The target is a MerR-like DNA binding protein from Saccharopolyspora, possibly a single domain of it.

Target sequence: MPIEASKAATVVRGIDDEAVTDDASPLISSTELAKKLGLARRTISHYAKEGLITPALVTPGGQYRWRYDDVVAEMRALAEKRRHERD

Starting binder: SSEEEERRLVAGFEMKEFLLRAARRSPRARERVREFLEAAMRGEDARPYARALVAEMEEGEEGAETYRALLSAIKDMSEEELRSLKEGVLAQ

Predicted complex (target, then binder):
């Protein structure tokens, strides 16, 4: 049986004594992503199912989790592609 | 269709990026963003607010395109989506 990481709580101390963590954006829910993008939550779910935006992971319960910066980068690439398809 | 959905997603994203730039540029531009989104949320005619916002951002020749893009993007948005956009763009 894989070990269910009881996360985190007690390991927060860290380790490696590197306190700078500005590199990784946190995992956020579809509700929070929708707020950041100005969309309804159901729209986020729809776009994920259509493959227009990519969740960072899917929980065992089937819920999407997102990294906001990855989603923004993906959307910028889509916007650039759309511009290059214009004559 | 999936291609039309992609166009809507990109248009909404581009509008959000523009509104974020405006909200960060000056207190006046930020106020124009708030007024535009509130008018859209109420179902009021947003055209004067879109014009004022574009003028505040000094878009030059691209102003007509930006004006049309703003109006087109909000037509497809519900009040709930507009409220979320307003909160996201105007959050500090």
């Amino acid at each position: 049986m894989p070990i269910e990481a009881s996360k985190a709580a007690t390991v927060v101390r860290g380790i490696d004594d590197e306190a700078v963590t500005d590199d990784a954006s946190p995992l956020i829910s579809s509700t929070e992503l929708a707020k950041k993008l100005g969309l309804a939550r159901r729209t986020i779910s729809h776009y994920a199912k259509e493959g227009l935006i990519t969740p960072a992971l899917v929980t065992p319960g089937g819920q999407y989790r997102w990294r906001y910066d990855d989603v923004v980068a993906e959307m910028r690439a889509l916007a650039e592609k759309r511009r290059h398809e214009r004559d | 269709s999936s291609e039309e959905e992609e166009r809507r997603l990109v248009a909404g994203f581009e509008m959000k990026e523009f509104l974020l730039r405006a909200a960060r540029r000056s207190p006046r531009a930020r106020e124009r963003v708030r007024e535009f989104l509130e008018a859209a949320m109420r179902g009021e005619d947003a055209r004067p607010y879109a014009r004022a916002l574009v003028a505040e951002m000094e878009e030059g020749e691209e102003g007509a395109e930006t004006y049309r893009a703003l109006l087109s993007a909000i037509k497809d948005m519900s009040e709930e989506e507009l409220r979320s956009l307003k909160e996201g763009v105007l959050a500090q």

All structures and binding effects described here are computed; plausible as they may be, none has been measured.

## Variant 1: Glu5→Phe + Leu9→Ala + Glu14→Phe + Glu81→Asp

Three swaps fall on the binder's helix 1 and one on its helix 5. Glu5 hydrogen-bonds to the target's His46, with the target's like-charged Glu50 nearby. Leu9 packs against target residues Tyr47 and Met75, and Glu14 against the target's Ala79. Glu81 covers the target's Leu39 and Ala40 and hydrogen-bonds to its Thr43.

Here the four swaps together lower predicted binding, and the starting design stays the incumbent. The model finds no trustworthy placement, so there are no new contacts to read. Trimming Leu9 to alanine removes nonpolar bulk, a plausible part of the loss, but the swaps cannot be separated.

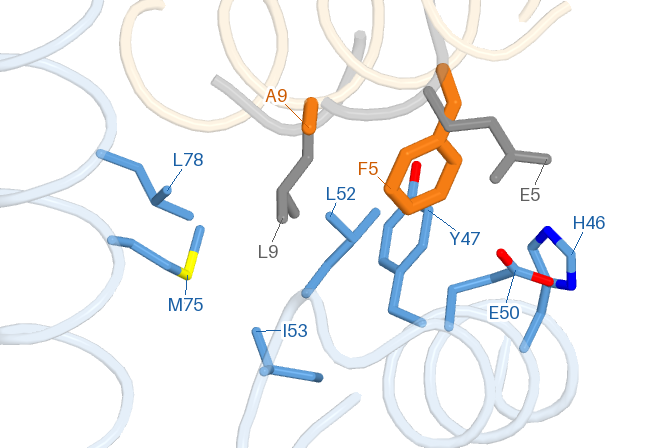
Glu5→Phe and Leu9→Ala, modelled on the earlier design's pose, with the old side chains gray, the new ones orange and target residues including His46, Tyr47 and Met75 blue. Only one of the repeated predictions is pictured each time, with dashes for its possible hydrogen bonds; the text counts only contacts that most of the models share.

## Variant 2: Phe13→Asn + Glu14→Ala

Both residues sit on helix 1. Phe13 lies against the target's Val72, Met75 and Arg76; its neighbor Glu14 touches the target's Ala79.

Binding of the target by this binder is predicted to deteriorate after Phe13→Asn + Glu14→Ala, so the incumbent is unchanged. Again the predicted pose is too uncertain to show replacement contacts. Asparagine is smaller and polar, and probably makes a poor substitute for an aromatic ring beside valine and methionine. How much Ala14 contributes is unknown.

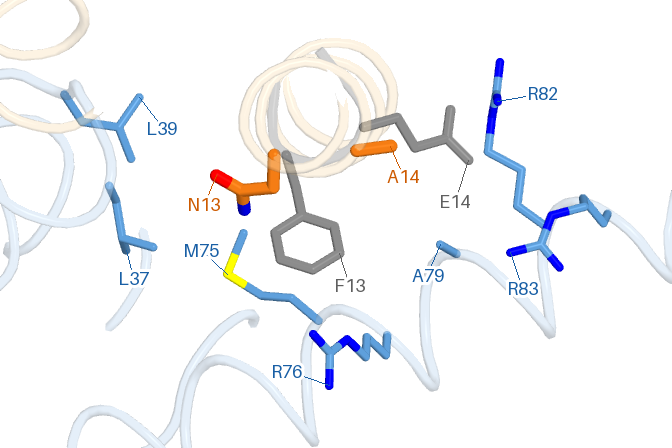
Phe13→Asn and Glu14→Ala, modelled on the earlier design's pose, near target residues Met75, Arg76 and Ala79.

## Variant 3: Leu85→Met

Leu85, on helix 5, rests against the target's Gly38. This swap exchanges one nonpolar side chain for another, longer and more flexible.

Here's the takeaway for Leu85→Met: predicted binding improves, and Met85 enters the incumbent. The new side chain still packs on the target's Gly38, so its own contacts do not explain the gain. The visible difference is on helix 1, where the binder's Glu14 now forms a salt bridge with the target's Arg83. That added charge pairing may account for some of the benefit.

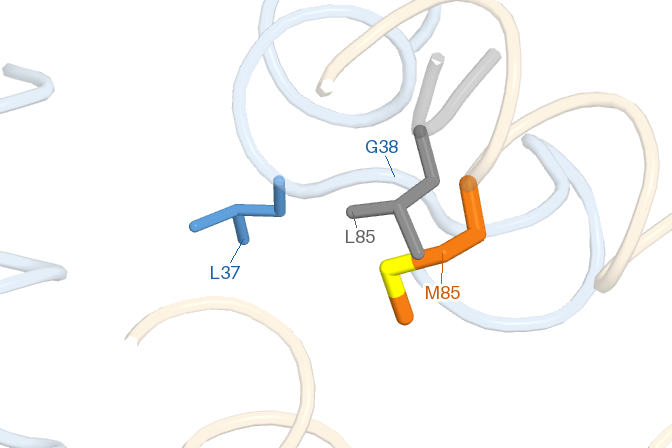
Leu85→Met beside target residues Leu37 and Gly38.

## Variant 4: Phe13→Trp + Glu81→Leu

In the incumbent, Phe13 on helix 1 packs against the target's Met75 and Arg76. Glu81 on helix 5 packs on the target's Ala40 and hydrogen-bonds to its Thr43. One swap keeps an aromatic but enlarges it; the other replaces an acid with a nonpolar residue.

With Phe13→Trp + Glu81→Leu in place, binding to the target is predicted to be far weaker than for the incumbent, which stands. The interface is not confidently modelled. Leucine's side chain cannot hydrogen-bond to Thr43, which may hurt, though the larger ring at 13 could be equally responsible.

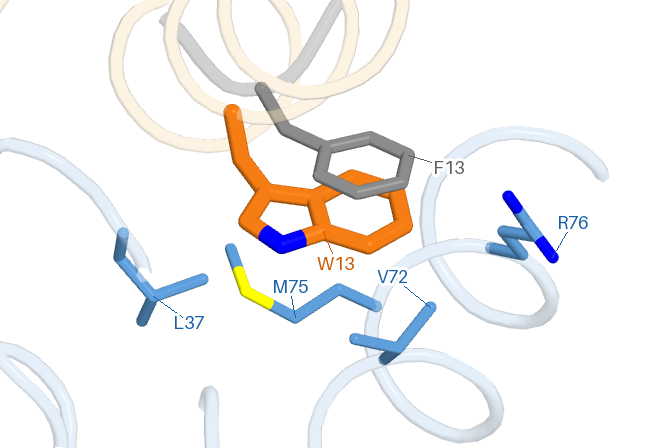
Phe13→Trp near target residues Val72, Met75 and Arg76.

## Variant 5: Glu3→Asp + Glu6→Phe

Both positions are on helix 1. Glu3 makes only marginal contact with the target's Arg82. Glu6 does more: it packs on the target's Leu78 and Arg82 and forms a salt bridge with that arginine.

Entry for the Glu3→Asp + Glu6→Phe variant of this binder. Predicted verdict: impaired binder. The incumbent remains, and the new side chains have no reliable placement. Phenylalanine carries no charge to pair with Arg82, a likely cost, although the pair of swaps was only tried together.

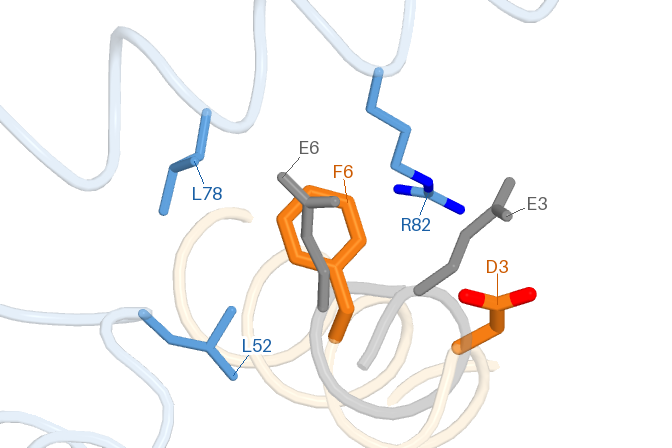
Glu6→Phe and Glu3→Asp near target residues Leu52, Leu78 and Arg82.

## Variant 6: Glu14→Met

Glu14 on helix 1 now packs on the target's Ala79 and pairs with its Arg83. Methionine has similar reach but no charge.

Glu14→Met seems to diminish predicted affinity, and by a large margin, so Glu14 stays in the incumbent. No dependable pose emerges. Because this swap was made alone, the loss belongs to it, and the missing negative charge opposite Arg83 is the simplest explanation.

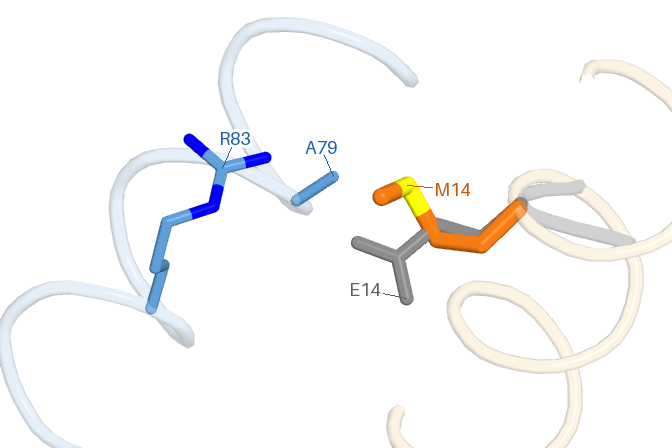
Glu14→Met, modelled on the earlier design's pose, beside target residues Ala79 and Arg83.

## Variant 7: Ser84→Asn

Ser84 sits on helix 5, where its small side chain packs on the target's Gly38. Asparagine is larger, still polar and uncharged.

Here Ser84→Asn raises predicted binding, and the swap joins Met85 in the incumbent. Asn84 packs on the target's Lys35 and Gly38, and its side chain hydrogen-bonds to the backbone of the target's Leu39. Elsewhere, the binder's Glu6 gains packing on the target's Leu52. The amide's extra reach and hydrogen-bonding ability probably suit this stretch of exposed backbone.

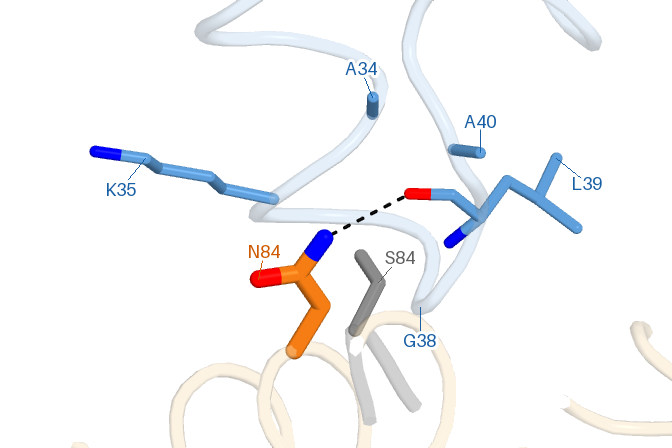
Ser84→Asn near target residues Lys35, Gly38 and Leu39.

## Variant 8: Glu80→Asp

Glu80, on helix 5, packs on the target's Ala40 and forms a salt bridge with its Arg42. Aspartate keeps the charge on a shorter side chain.

Binding of the target by this binder is predicted to deteriorate after Glu80→Asp, and the incumbent keeps Glu80. Asp80 holds no steady contact with the target, even though neighboring Glu81 regains its hydrogen bond to the target's Thr43. The shorter acid probably cannot keep both the packing and the charge pairing.

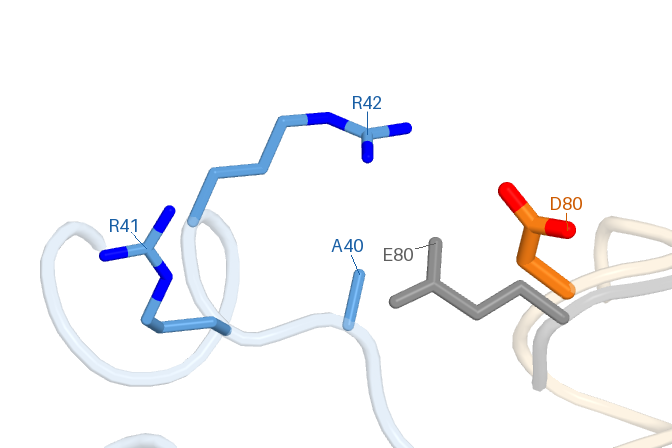
Glu80→Asp near target residues Ala40, Arg41 and Arg42.

## Variant 9: Glu6→Asp + Leu9→Asn + Lys16→Leu + Glu17→Ala

All four swaps are on helix 1. Glu6 packs on the target's Leu52, Leu78 and Arg82 and forms a salt bridge with Arg82. Leu9 packs on the target's Tyr47 and Met75. Lys16 packs on the target's Leu37 and hydrogen-bonds to its Tyr68, while Glu17 pairs with its Arg76.

Here's the takeaway for this foursome: predicted binding deteriorates sharply, and none of it is kept. The binder takes up a different pose. Asp6 has no steady contact; Asn9 packs on the target's His46, with its backbone hydrogen-bonding to Tyr47; Leu16 packs on Leu37, Leu39 and Met75; Ala17 makes only slight contact with Met75 and Ala79. Two salt bridges vanish, likely outweighing Leu16's added nonpolar contact, but no single swap can be blamed.

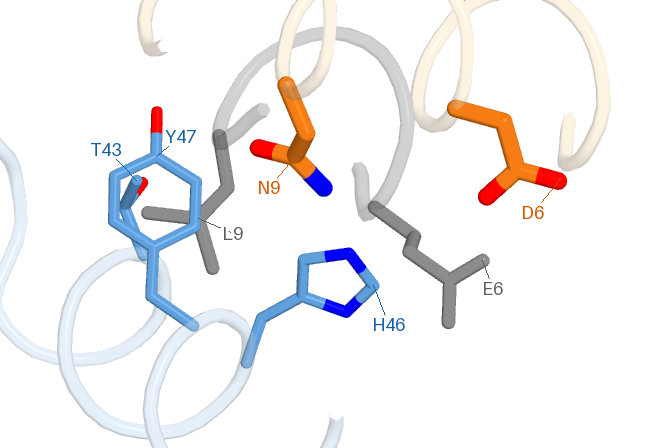
Leu9→Asn and Glu6→Asp, with the old binder laid onto the new pose, near target residues Thr43, His46 and Tyr47.

## Variant 10: Glu17→Tyr

Glu17 on helix 1 forms a salt bridge with the target's Arg76. Tyrosine is bulkier, aromatic and normally uncharged.

With Glu17→Tyr in place, binding to the target is predicted to be far weaker than for the incumbent, which retains Glu17. The model gives no settled view of the new side chain. This is a lone swap, and losing the acid that pairs with Arg76 is a reasonable explanation.

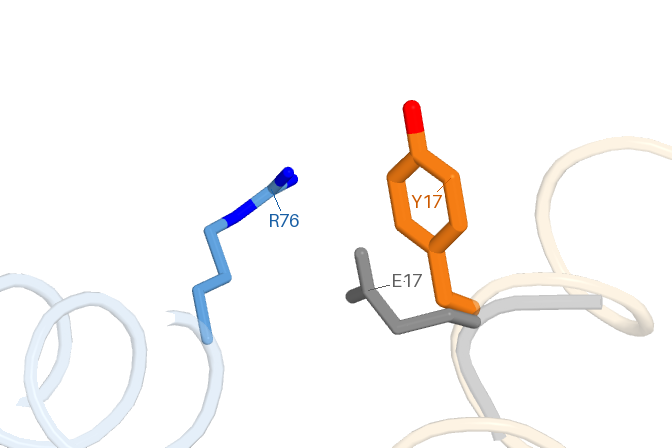
Glu17→Tyr beside the target's Arg76.

## Variant 11: Glu81→Thr

In the incumbent, Glu81 on helix 5 packs on the target's Leu39 and Ala40. Threonine is smaller and uncharged.

Entry for the Glu81→Thr variant of this binder. Predicted verdict: badly impaired binder. The incumbent stands. Thr81 only grazes the target's Gly38, Leu39 and Ala40. On helix 1, Glu5 loses its hydrogen bond and packing with the target's His46, while Lys16 gains a hydrogen bond to the backbone of Lys36. The small, neutral side chain probably gives up too much here, though the distant changes leave the full cause unclear.

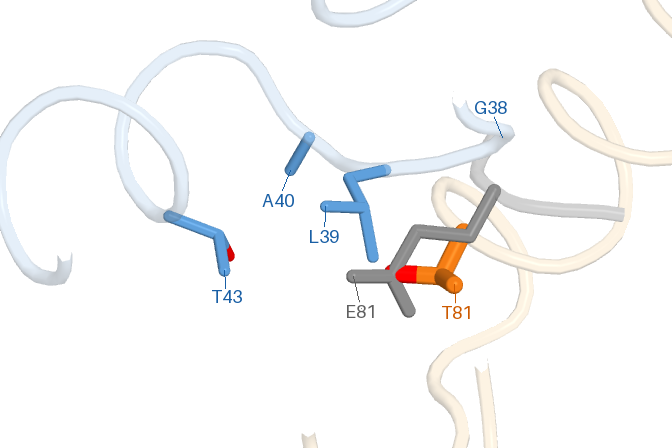
Glu81→Thr near target residues Leu39, Ala40 and Thr43.

## Variant 12: Gly12→Ile + Lys16→Arg

Gly12 on helix 1 has no steady contact with the target. Lys16, one turn along, packs on the target's Leu37 and hydrogen-bonds to its Tyr68.

Gly12→Ile + Lys16→Arg seems to enhance predicted affinity, and both swaps join Met85 and Asn84 in the incumbent. Ile12 packs on the target's Leu39. Arg16 keeps Lys16's contacts and adds a side-chain hydrogen bond to the backbone of the target's Lys36. Arg8 and Glu81 also gain hydrogen bonds, to the target's Tyr47 and Thr43. New nonpolar contact at 12 and richer hydrogen bonding at 16 may both help; their shares are unknown.

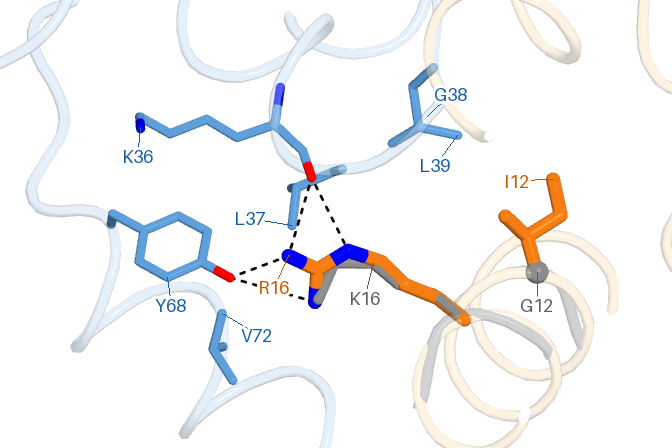
Lys16→Arg and Gly12→Ile near target residues Lys36, Leu37, Leu39 and Tyr68.

## Variant 13: Glu5→Gln + Leu9→Met + Arg16→Leu + Glu81→Lys

The first three swaps are on helix 1, the last on helix 5. Glu5 packs on the target's His46 and Tyr47; Leu9 on its Tyr47, Leu52 and Met75. Arg16 packs on the target's Leu37 and hydrogen-bonds to Tyr68 and the backbone of Lys36. Glu81 packs on Leu39 and Ala40 and hydrogen-bonds to Thr43.

Here the four swaps lower predicted binding by a wide margin, leaving the incumbent intact. The new contacts cannot be judged from so uncertain a model. Leu16 cannot supply Arg16's side-chain hydrogen bonds, one likely cost among several possible ones.

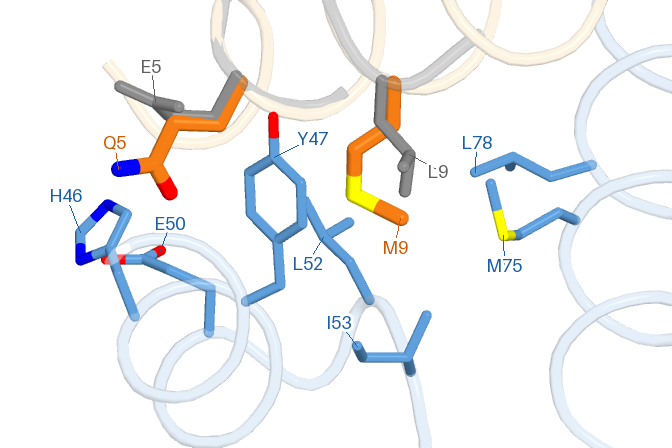
Leu9→Met and Glu5→Gln, modelled on the earlier design's pose, near target residues His46, Tyr47, Leu52 and Met75.

## Variant 14: Leu9→Ile + Val10→Lys

These neighbors on helix 1 both make nonpolar contacts. Leu9 packs on the target's Tyr47, Leu52 and Met75; Val10 packs on its Leu78, Ala79 and Arg82.

Binding of the target by this binder is predicted to deteriorate greatly after Leu9→Ile + Val10→Lys, and neither swap is kept. Ile9 retains only Tyr47, and Lys10 only Ala79. Glu6 also loses its packing on the target's Arg82, and Glu81 its hydrogen bond to Thr43. A positive charge at 10, close to the target's Arg82, is probably unfavorable, but Ile9 may share the blame.

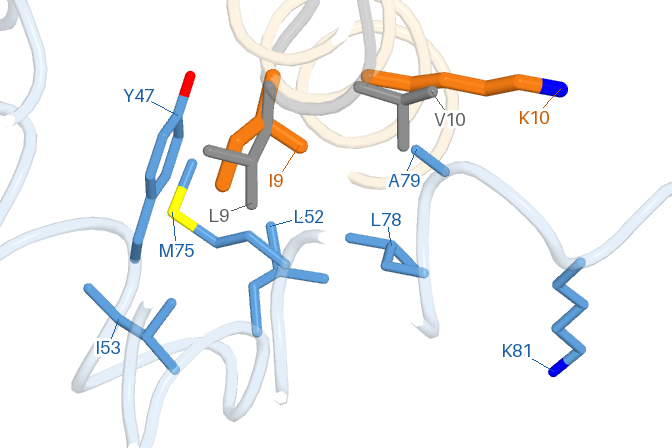
Leu9→Ile and Val10→Lys near target residues Tyr47, Leu52, Met75 and Ala79.

## Variant 15: Phe13→Glu + Glu17→Asp + Asn84→Leu + Met85→Val

Two swaps are on helix 1 and two on helix 5. Phe13 packs on the target's Val72, Met75 and Arg76, and Glu17 pairs with Arg76. Asn84 packs on the target's Lys35 and Gly38 and hydrogen-bonds to the backbone of Leu39. Met85 packs on Gly38.

Here's the takeaway for this set: predicted binding deteriorates heavily, and the incumbent holds. No reliable interface is modelled. Putting a charged residue where Phe13 met valine and methionine is a likely problem, but the other three swaps remain possible contributors.

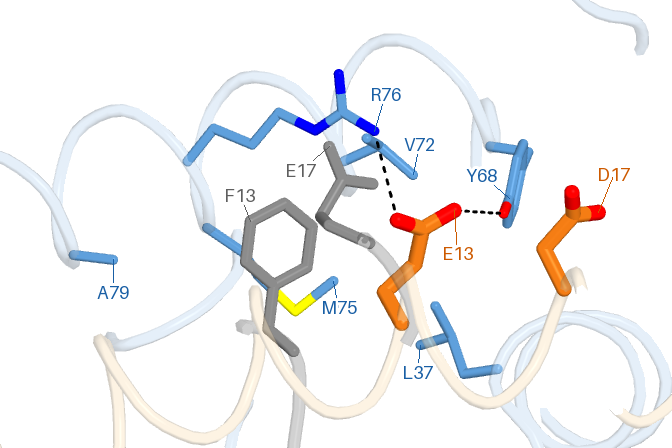
Phe13→Glu and Glu17→Asp near target residues Val72, Met75 and Arg76.

## Variant 16: Arg8→Lys + Glu81→Asp + Met85→Leu + Gly88→Leu

Arg8 on helix 1 hydrogen-bonds to the target's Tyr47. The rest are on helix 5: Glu81 packs on the target's Leu39 and Ala40 and hydrogen-bonds to Thr43, Met85 packs on Gly38, and Gly88 has marginal contact with Lys35.

With these four swaps in place, binding to the target is predicted to be stronger than for the incumbent, and all four are adopted. Lys8 barely reaches Tyr47. Asp81 keeps Leu39 and Thr43 and adds a side-chain hydrogen bond to the backbone of Ala40. Leu85 packs on Gly38 and shares a backbone–backbone hydrogen bond with it. Leu88 packs on Lys36, Leu37 and Gly38. Some contacts disappear, including Ile12's packing on Leu39. Leu88's new nonpolar surface is a plausible contributor, not a proven one.

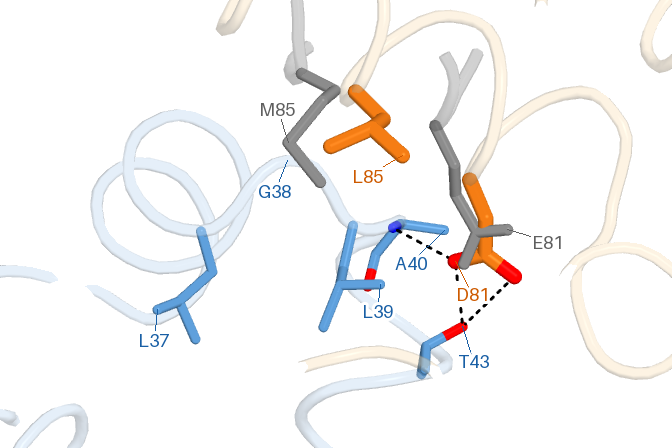
Glu81→Asp and Met85→Leu near target residues Gly38, Leu39, Ala40 and Thr43.

## The final design and what this target wants

The last variant is the overall best, predicted to bind far better than the start. It differs by Lys8, Ile12, Arg16, Asp81, Asn84 and Leu88; position 85 has returned to leucine.

Final binder: SSEEEERKLVAIFEMREFLLRAARRSPRARERVREFLEAAMRGEDARPYARALVAEMEEGEEGAETYRALLSAIKDMSEEDLRNLKELVLAQ

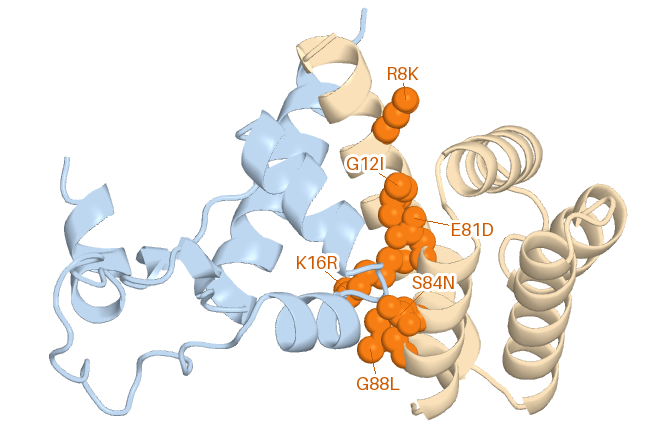
The whole final complex, with the target pale blue, the binder pale orange and the side chains that differ from the start as orange spheres.

The predictions favor a helix 1 with a nonpolar strip flanked by charge. Leu9, Val10 and Phe13 cover the target's Tyr47, Leu52, Val72, Met75, Leu78 and Ala79. Every replacement tried there accompanies a loss, always alongside other swaps, so keeping them is prudent rather than proven.

Around that strip, the target's arginines favor acids. Glu14 and Glu17 have the clearest support, since a lone neutral swap at either is predicted to be very costly. Glu6 likely matters too, on weaker evidence. Position 16 appears to want a long, positively charged side chain that can hydrogen-bond; leucine there appears only in losing combinations.

On helix 5, Glu80 should keep its length. Position 81 favors an acid: threonine alone fares far worse, while aspartate appears in both a losing and a winning set. Asn84 is well supported by a lone swap. Position 85 accepts leucine or methionine, and leucine at 88 looks promising but untested alone.

Avoid neutral residues opposite the target's arginines, positive charge at position 10, and polar or charged replacements for Phe13.